# Fitting a nanobody to an acidic helix

A protein surface crowded with aspartate and glutamate poses an awkward chemical problem. Carboxylates are comfortable in water, and a binder that covers them has to replace that water with opposite charges or hydrogen bonds. Yet charged side chains are comfortable in water too, so pairing them does not always pay. How much of the interface should be charge, and how much should be shape?

The target here is a DUF2789 domain-containing protein from Ketobacter, and the binder is a nanobody. Every structure and every effect on binding below comes from computation, with nothing measured.

Target sequence: MDSVYYSMCNLFKQLGLPNEPENIDEFIAQHRDLSNGTSIEQAPFWNDSQSQFLKSAIDEDSEWCEAVDQLDARLRY

Starting nanobody: QVQLQESGGGLVQPGGSLRLSCSASGSGFRVSRMGWYRQALGKQRELVANIRRNGNARYIDSVKGRFTISRDNAKNMVYLQMNSLKPEDTAVYFCNARVIYLEPDGSFGDYWGQGTQVTVSS

This is the structural model for those sequences.
Amino acid sequence: MDSVYYSMCNLFKQLGLPNEPENIDEFIAQHRDLSNGTSIEQAPFWNDSQSQFLKSAIDEDSEWCEAVDQLDARLRY
Amino acid sequence: QVQLQESGGGLVQPGGSLRLSCSASGSGFRVSRMGWYRQALGKQRELVANIRRNGNARYIDSVKGRFTISRDNAKNMVYLQMNSLKPEDTAVYFCNARVIYLEPDGSFGDYWGQGTQVTVSS
Repeated sequence: MDSVYYSMCNLFKQLGLPNEPENIDEFIAQHRDLSNGTSIEQAPFWNDSQSQFLKSAIDEDSEWCEAVDQLDARLRY
Repeated sequence: QVQLQESGGGLVQPGGSLRLSCSASGSGFRVSRMGWYRQALGKQRELVANIRRNGNARYIDSVKGRFTISRDNAKNMVYLQMNSLKPEDTAVYFCNARVIYLEPDGSFGDYWGQGTQVTVSS
């Protein structure tokens, strides 16, 4: 991880999701193969707060962007 | 394995333009942030511009309005259009890429090109 604070585990915590590595793996397995035409923040499995957090992180070039890129990569793998 | 290859450097007069290109080749990774750094003789390497996968770009103040960074995600290419070049822009320009390894866990890697010389001289 580039930054301990802006890790994927802490991203999940910010999203209000279970954030242990096992929980993240399960989330990814459940939602794998996100359509290439769908932006990560617009995926159907987010609630409005989660979607807005991700959109703001991307739009504002937040420190979270790289963790979001990691999640994006794993969801489309 | 990721390899970065820069091109487009050269000698140009003040006020001139150059376009730098960088390709990331290899397999088993997704490119995240890409960027350009430069290092003038006797100075530390400094950021020039970077660009997120979604196209959001950032520039240092001294190049704003003169340089434009862009990328082609399908080709894993990043470009730096340098206009209104000044002697102060003379440096070796390095391509940088942050990648995400798809196996085993999505960890990051950081890669640098060998650099391309840009010389602005009257």

Residues are numbered sequentially along each chain, without an antibody numbering scheme. Each mutant is built on the best design so far, called the reference, and compared with it.

In the starting model, the nanobody lies along an acidic helix near the target's C-terminus. Its arginines form salt bridges: Arg52 and Arg58 with target Asp61, Arg33 and Arg98 with target Glu66, and Arg30 with target Asp72. Binder Ser32 hydrogen bonds to target Asp69, while the third binding loop, CDR3, stretches past target Gln70 and Ala73 to Tyr77.

## The patch from Asp61 to Gln70

Predicted binding deteriorates after the first mutation, Phe108 to Tyr. The original CDR3 ring rests against target Glu66 and Gln70, whereas the mutant cannot be placed reliably on the target. The only addition is a hydroxyl, which may be short of room or a hydrogen-bonding partner, although without a trustworthy structure that is conjecture.

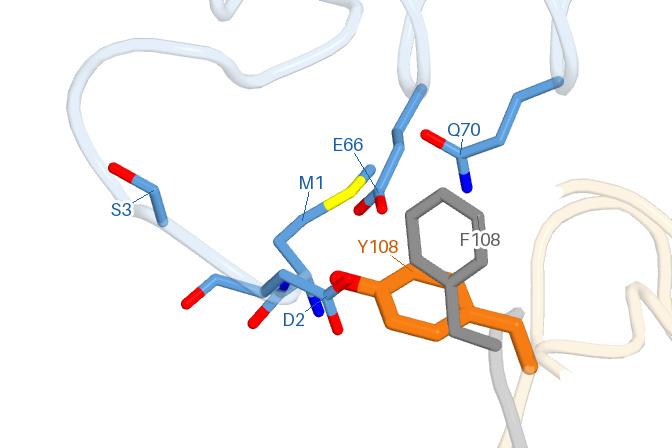
Phe108 to Tyr, laid onto the earlier pose near target Glu66 and Gln70, with the old side chain gray, the new one orange and target residues blue. Here and below, any dashes link polar atoms that lie close in one sampled model; the description keeps to bonds found in a majority of the models.

The next mutant combines Arg52 to Tyr with Phe108 to Tyr, and the predicted outcome is a decline. In the reference, Arg52 of CDR2 lies against target Cys65 and pairs with Asp61, a salt bridge that tyrosine cannot make. The new complex is too uncertain to interpret, and since Tyr108 is unfavorable alone, we learn little about Tyr52.

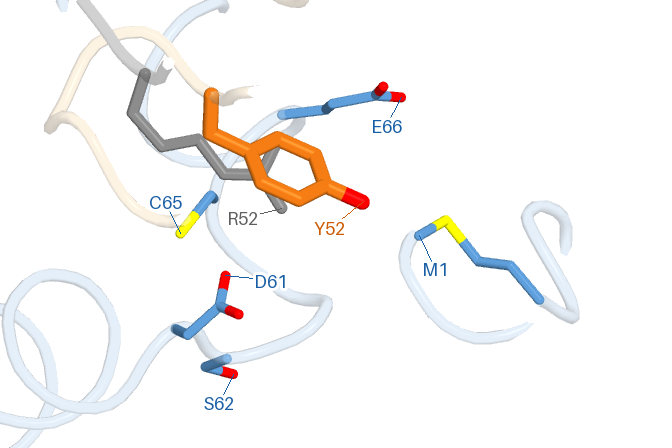
Arg52 to Tyr, with target Asp61, Cys65 and Glu66.

Weaker binding is computed for Arg53 to Lys together with Asp110 to Tyr. Binder Arg53 only grazes target Asp69, and binder Asp110 has no consistent partner on the target, yet the mutant yields no dependable binding geometry. The contacts do not explain this result.

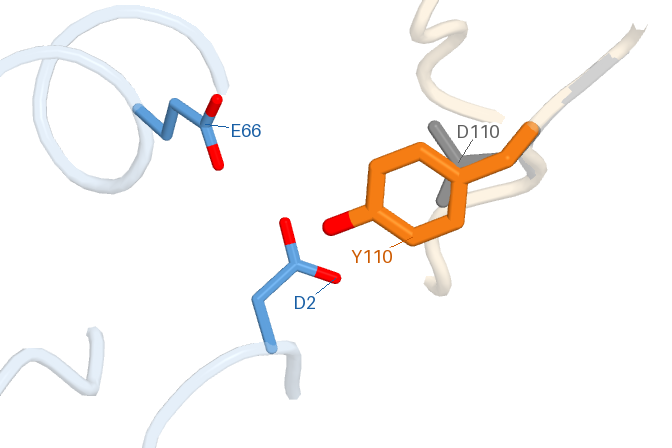
Asp110 to Tyr, laid onto the earlier pose near target Asp2 and Glu66.

Arg98 to Glu with Phe108 to Thr appears to impair binding in the prediction. Both original side chains meet target Glu66, the arginine through a salt bridge, and the mutant's position is uncertain. Setting one carboxylate beside another is a plausible cause, but so is shrinking the neighboring ring.

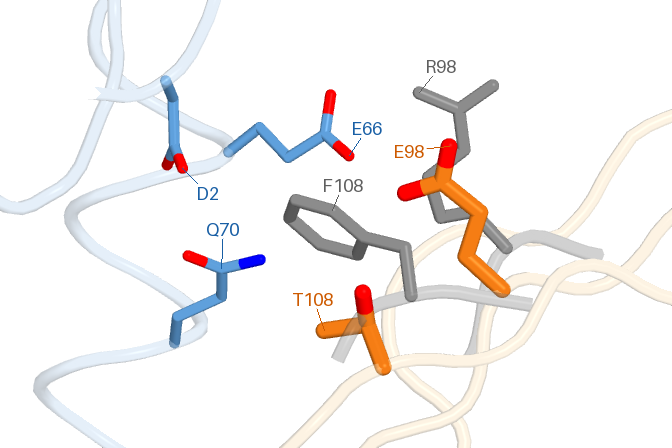
Phe108 to Thr and Arg98 to Glu, with target Asp2, Glu66 and Gln70.

Swap in Arg58 to His and Ile100 to Leu, and the nanobody ends up a weaker predicted binder. Histidine, shorter and mostly neutral, is unlikely to reproduce the salt bridge from Arg58 to target Asp61. Leucine moves the branch point of a side chain that nestles among target Asp69, Gln70 and Ala73. No convincing complex emerges, and either mutation could be responsible.

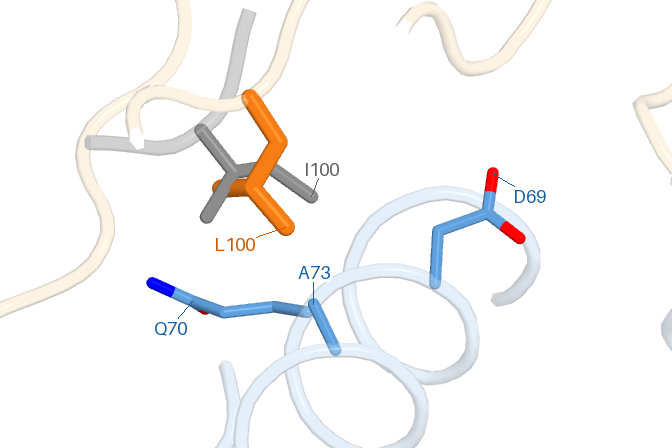
Ile100 to Leu, with target Asp69, Gln70 and Ala73.

Modelled binding remains comparable after Arg58 to Lys. Lysine keeps both the close contact and the salt bridge with target Asp61, suggesting that either long, positive side chain can serve here. With no clear gain, the starting design remains the reference.

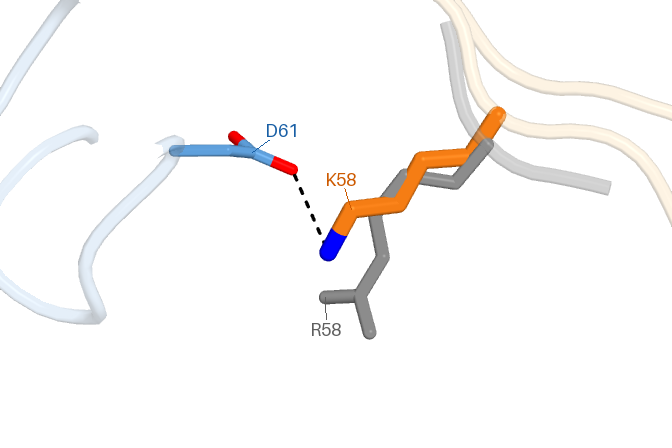
Arg58 to Lys, with target Asp61.

Arg52 to His and Asn54 to Gly are then made together, and the predicted outcome is an improvement. His52 gives up the salt bridge to target Asp61 but still lies against Asp61 and Cys65, and it adds a hydrogen bond to Asp69. Gly54, like the asparagine before it, merely brushes target Ile58.

The surrounding charges rearrange. Binder Arg33 switches from target Glu66 to Asp61, and binder Arg53 now bridges to target Asp69 and Asp72. Meanwhile binder Asn56 loses its hydrogen bond to the backbone of target Ile58, and binder Leu102 leaves target Tyr77. A shorter residue at 52 or a more flexible backbone at 54 might permit this reseating. Both mutations enter the reference.

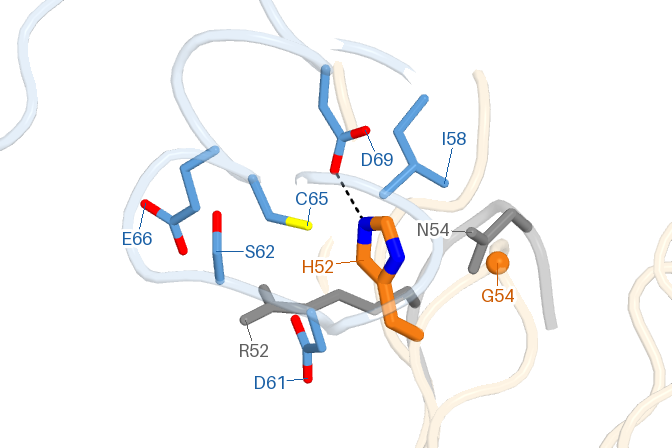
Arg52 to His and Asn54 to Gly, with target Ile58, Asp61, Cys65 and Asp69.

## CDR1, CDR2 and the aspartates

Tighter binding is computed for Arg30 to Leu with Glu103 to Thr. In CDR1, Arg30 pairs with target Asp72 but also sits near the positive charge of target Arg76. Leucine rests against Asp72 with neither the attraction nor the repulsion. Binder residue 103 only skims target Arg74 and Tyr77, before and after. Relief of the repulsion is a reasonable guess, though the mutations are not tested separately. Both are carried forward.

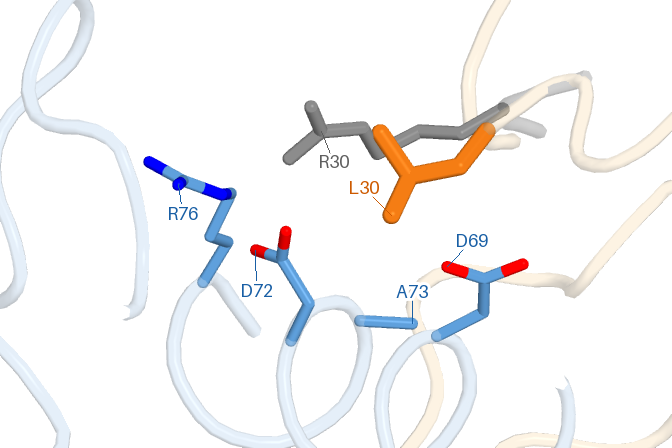
Arg30 to Leu, with target Asp72, Ala73 and Arg76.

Arg33 to Leu appears to impair predicted binding severely. The same substitution now removes the salt bridge to target Asp61, and the nanobody no longer finds a reliable position. Nearby Arg58 is evidently not enough, which suggests that this acidic pocket depends on the charge or reach of Arg33.

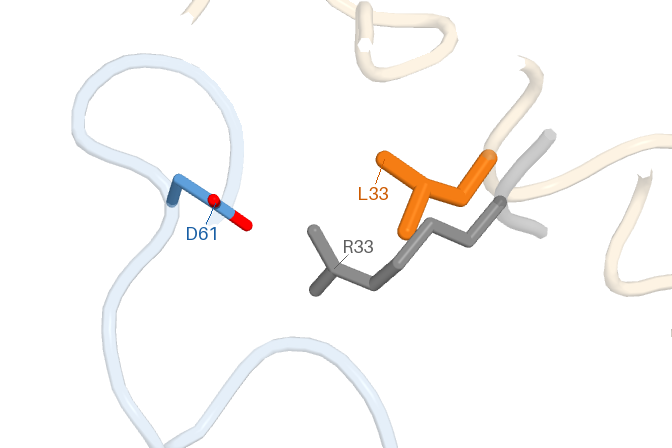
Arg33 to Leu, with target Asp61.

With Arg53 to Pro, the nanobody ends up a far weaker binder in the prediction. Arg53 has become a well-connected residue, lying against target Asp69 and pairing with both it and Asp72. Proline removes the charge and constrains the CDR2 backbone, either of which could explain why the mutant has no credible docked structure.

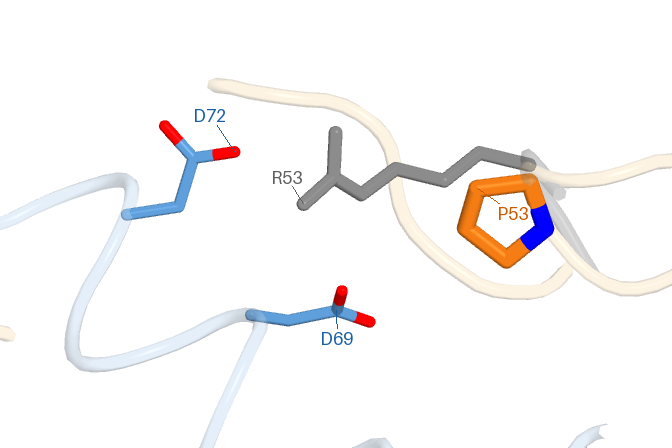
Arg53 to Pro, laid onto the earlier pose near target Asp69 and Asp72.

## The CDR3 tip and the end of the helix

Computed binding deteriorates sharply after Thr103 to Leu with Pro104 to Val. Thr103 is peripheral, but Pro104 leans on target Tyr77 and makes a backbone hydrogen bond to target Arg74. The mutant's placement is unreliable. Two adjacent mutations might reshape the turn, but the contacts do not say which one matters.

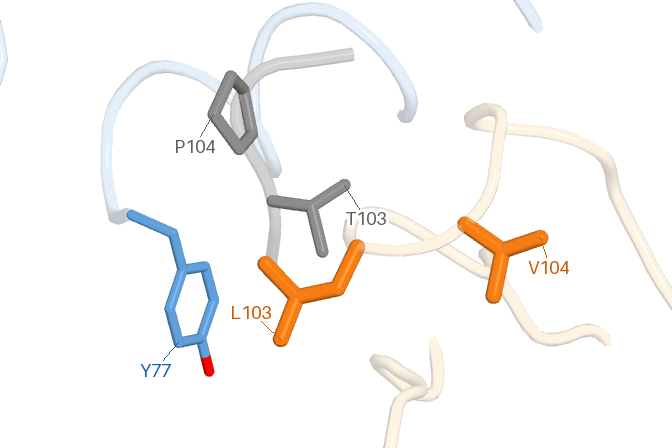
Thr103 to Leu and Pro104 to Val, with target Tyr77.

Tyr101 to Ile is paired with Gly106 to Ala, and the expected outcome is a decline. Residue 101 loses its faint contact with target Ala73. Ala106 keeps the backbone hydrogen bond to target Gln70 and newly presses against Arg74. However, binder Ile100 and the backbone of binder Asp105 both lose Gln70, and binder His52 slips off target Asp61. The added methyl may nudge the loop aside, although Ile101 could also contribute.

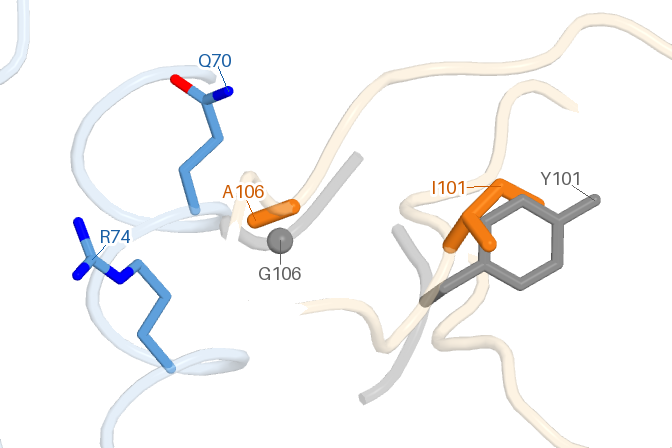
Gly106 to Ala and Tyr101 to Ile, with target Gln70 and Arg74.

Tighter binding is computed for Pro104 to Phe. The backbone hydrogen bond to target Arg74 and the contact with Tyr77 survive, and the ring reaches across to target Asp25 and Ile28 on another helix. Covering the nonpolar surfaces of Ile28 and Tyr77 together probably accounts for the gain. Phe104 joins the reference.

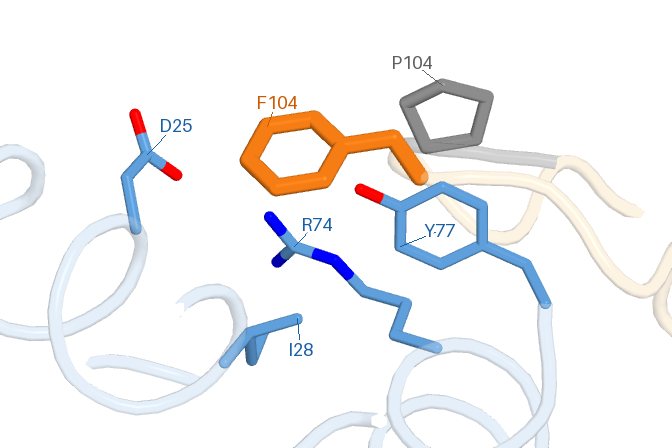
Pro104 to Phe, with target Asp25, Ile28, Arg74 and Tyr77.

## Across the three loops

Asn56 to Tyr with Phe108 to Tyr appears to impair modelled binding greatly. Binder Asn56 sits against target Asp61, and Phe108 still touches target Glu66 and Gln70, but no trustworthy complex is found with the tyrosines. A bulky ring might crowd the Asp61 region. Because Tyr108 is unfavorable in an earlier background, the loss cannot be pinned on Tyr56.

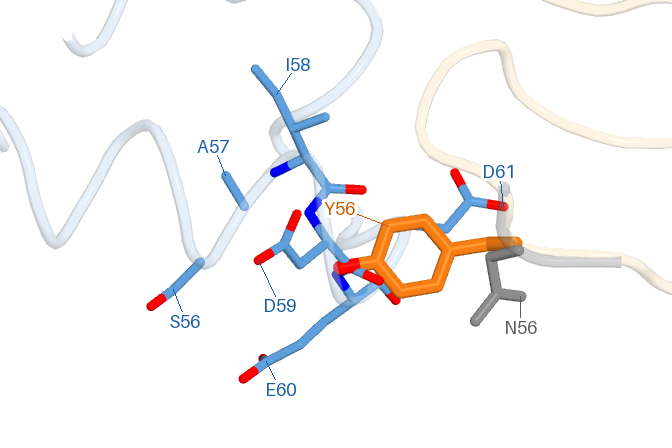
Asn56 to Tyr, laid onto the earlier pose near target Ile58, Asp59, Glu60 and Asp61.

Swap Phe104 to Leu, and the result is a weaker predicted binder. Leucine retains the backbone hydrogen bond to target Arg74 and the contact with Tyr77, but, like proline, falls short of Asp25 and Ile28. Being hydrophobic seems insufficient here without the ring's reach.

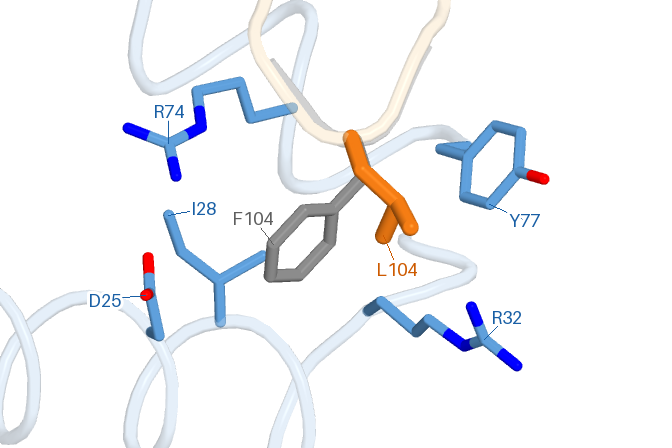
Phe104 to Leu, with target Asp25, Ile28, Arg74 and Tyr77.

Predicted binding deteriorates steeply after Gly106 to Ser. Serine keeps the backbone hydrogen bond to target Gln70 and adds contacts with Gln70 and Arg74. Elsewhere, binder Phe104 loses target Asp25 and Ile28, and binder Ser32 no longer nestles against target Asp69. As with alanine, a local contact comes with losses farther away, suggesting that even a small side chain props the loop out of position.

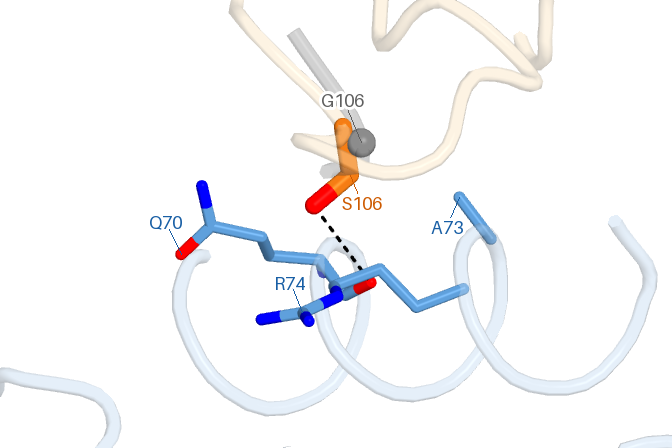
Gly106 to Ser, with target Gln70, Ala73 and Arg74.

The next mutation is Leu30 to Asp, and the computed outcome is a large decline. Leucine lies against target Asp72, so aspartate would put like charges side by side, and the complex becomes too uncertain to read. With target Asp72 and Arg76 both nearby, either charge at this position probably meets some repulsion, which a neutral residue avoids.

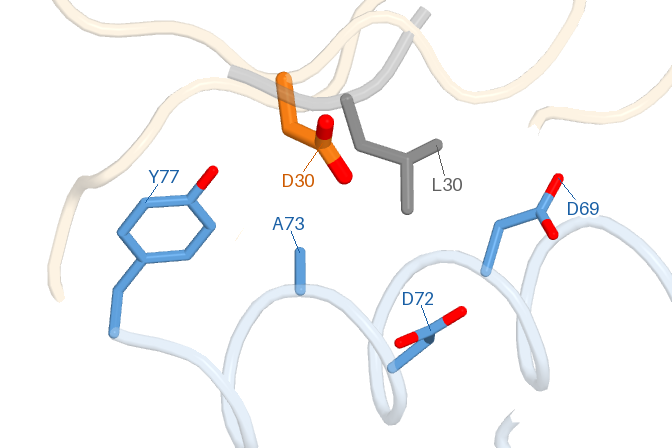
Leu30 to Asp, with target Asp69, Asp72 and Ala73.

Much tighter binding is computed for Leu102 to Tyr. Leucine contacts target Ala73, while tyrosine covers both Ala73 and Arg76. An aromatic face suits arginine's flat, positive end group, which may explain the benefit. Binder His52 also gains contact with target Ile58, while binder Phe108 lifts away from target Glu66 and Gln70, so a wider shift may contribute. This mutant becomes the reference.

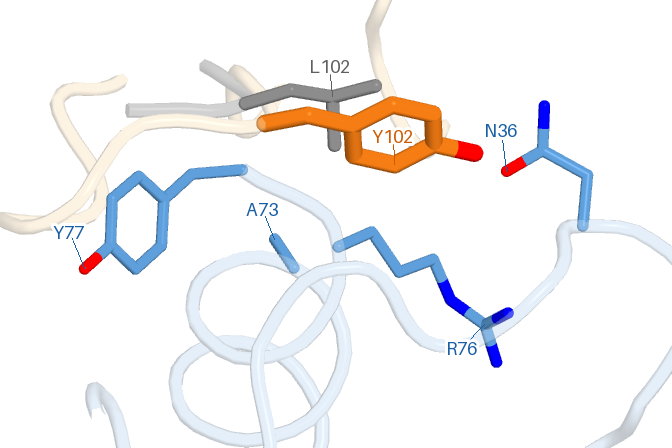
Leu102 to Tyr, with target Asn36, Ala73, Arg76 and Tyr77.

## What this target wants

The best design carries Leu30, His52, Gly54, Tyr102, Thr103 and Phe104. Its interface is modelled with confidence, and its predicted binding is far better than that of the starting nanobody.

Final nanobody: QVQLQESGGGLVQPGGSLRLSCSASGSGFLVSRMGWYRQALGKQRELVANIHRGGNARYIDSVKGRFTISRDNAKNMVYLQMNSLKPEDTAVYFCNARVIYYTFDGSFGDYWGQGTQVTVSS

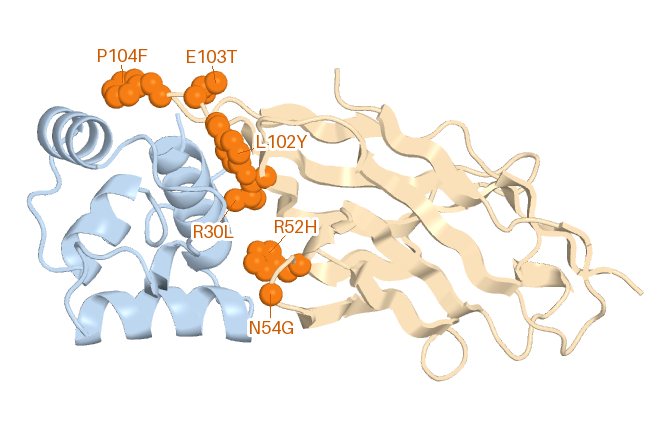
The whole final complex, with the target pale blue, the binder pale orange and side chains that differ from the start as orange spheres.

The predictions favor positive charge at particular places: binder Arg33 and an arginine or lysine at 58 facing target Asp61, and Arg53 between target Asp69 and Asp72. Binder Ser32 and His52 supply hydrogen bonds to Asp69, and neutral Leu30 suits the mixed charges near target Asp72 and Arg76. His52 and Leu30 each arrive with a companion mutation, so their individual value is less certain.

Toward the end of the helix, the predictions favor shape and aromatic rings. Binder Ile100 sits among target Asp69, Gln70 and Ala73, Tyr102 covers target Ala73 and Arg76, and Phe104 spans target Asp25, Ile28 and Tyr77. Glycine at 106 appears to let the loop lie close while its backbone bonds to target Gln70.

The models argue against an acid at binder position 30, losing the arginines at 33 and 53, a smaller residue at 104 and a side chain at 106. Tyrosine at 108 is also disfavored wherever it is tried, although Phe108 no longer lies against the target in the final model.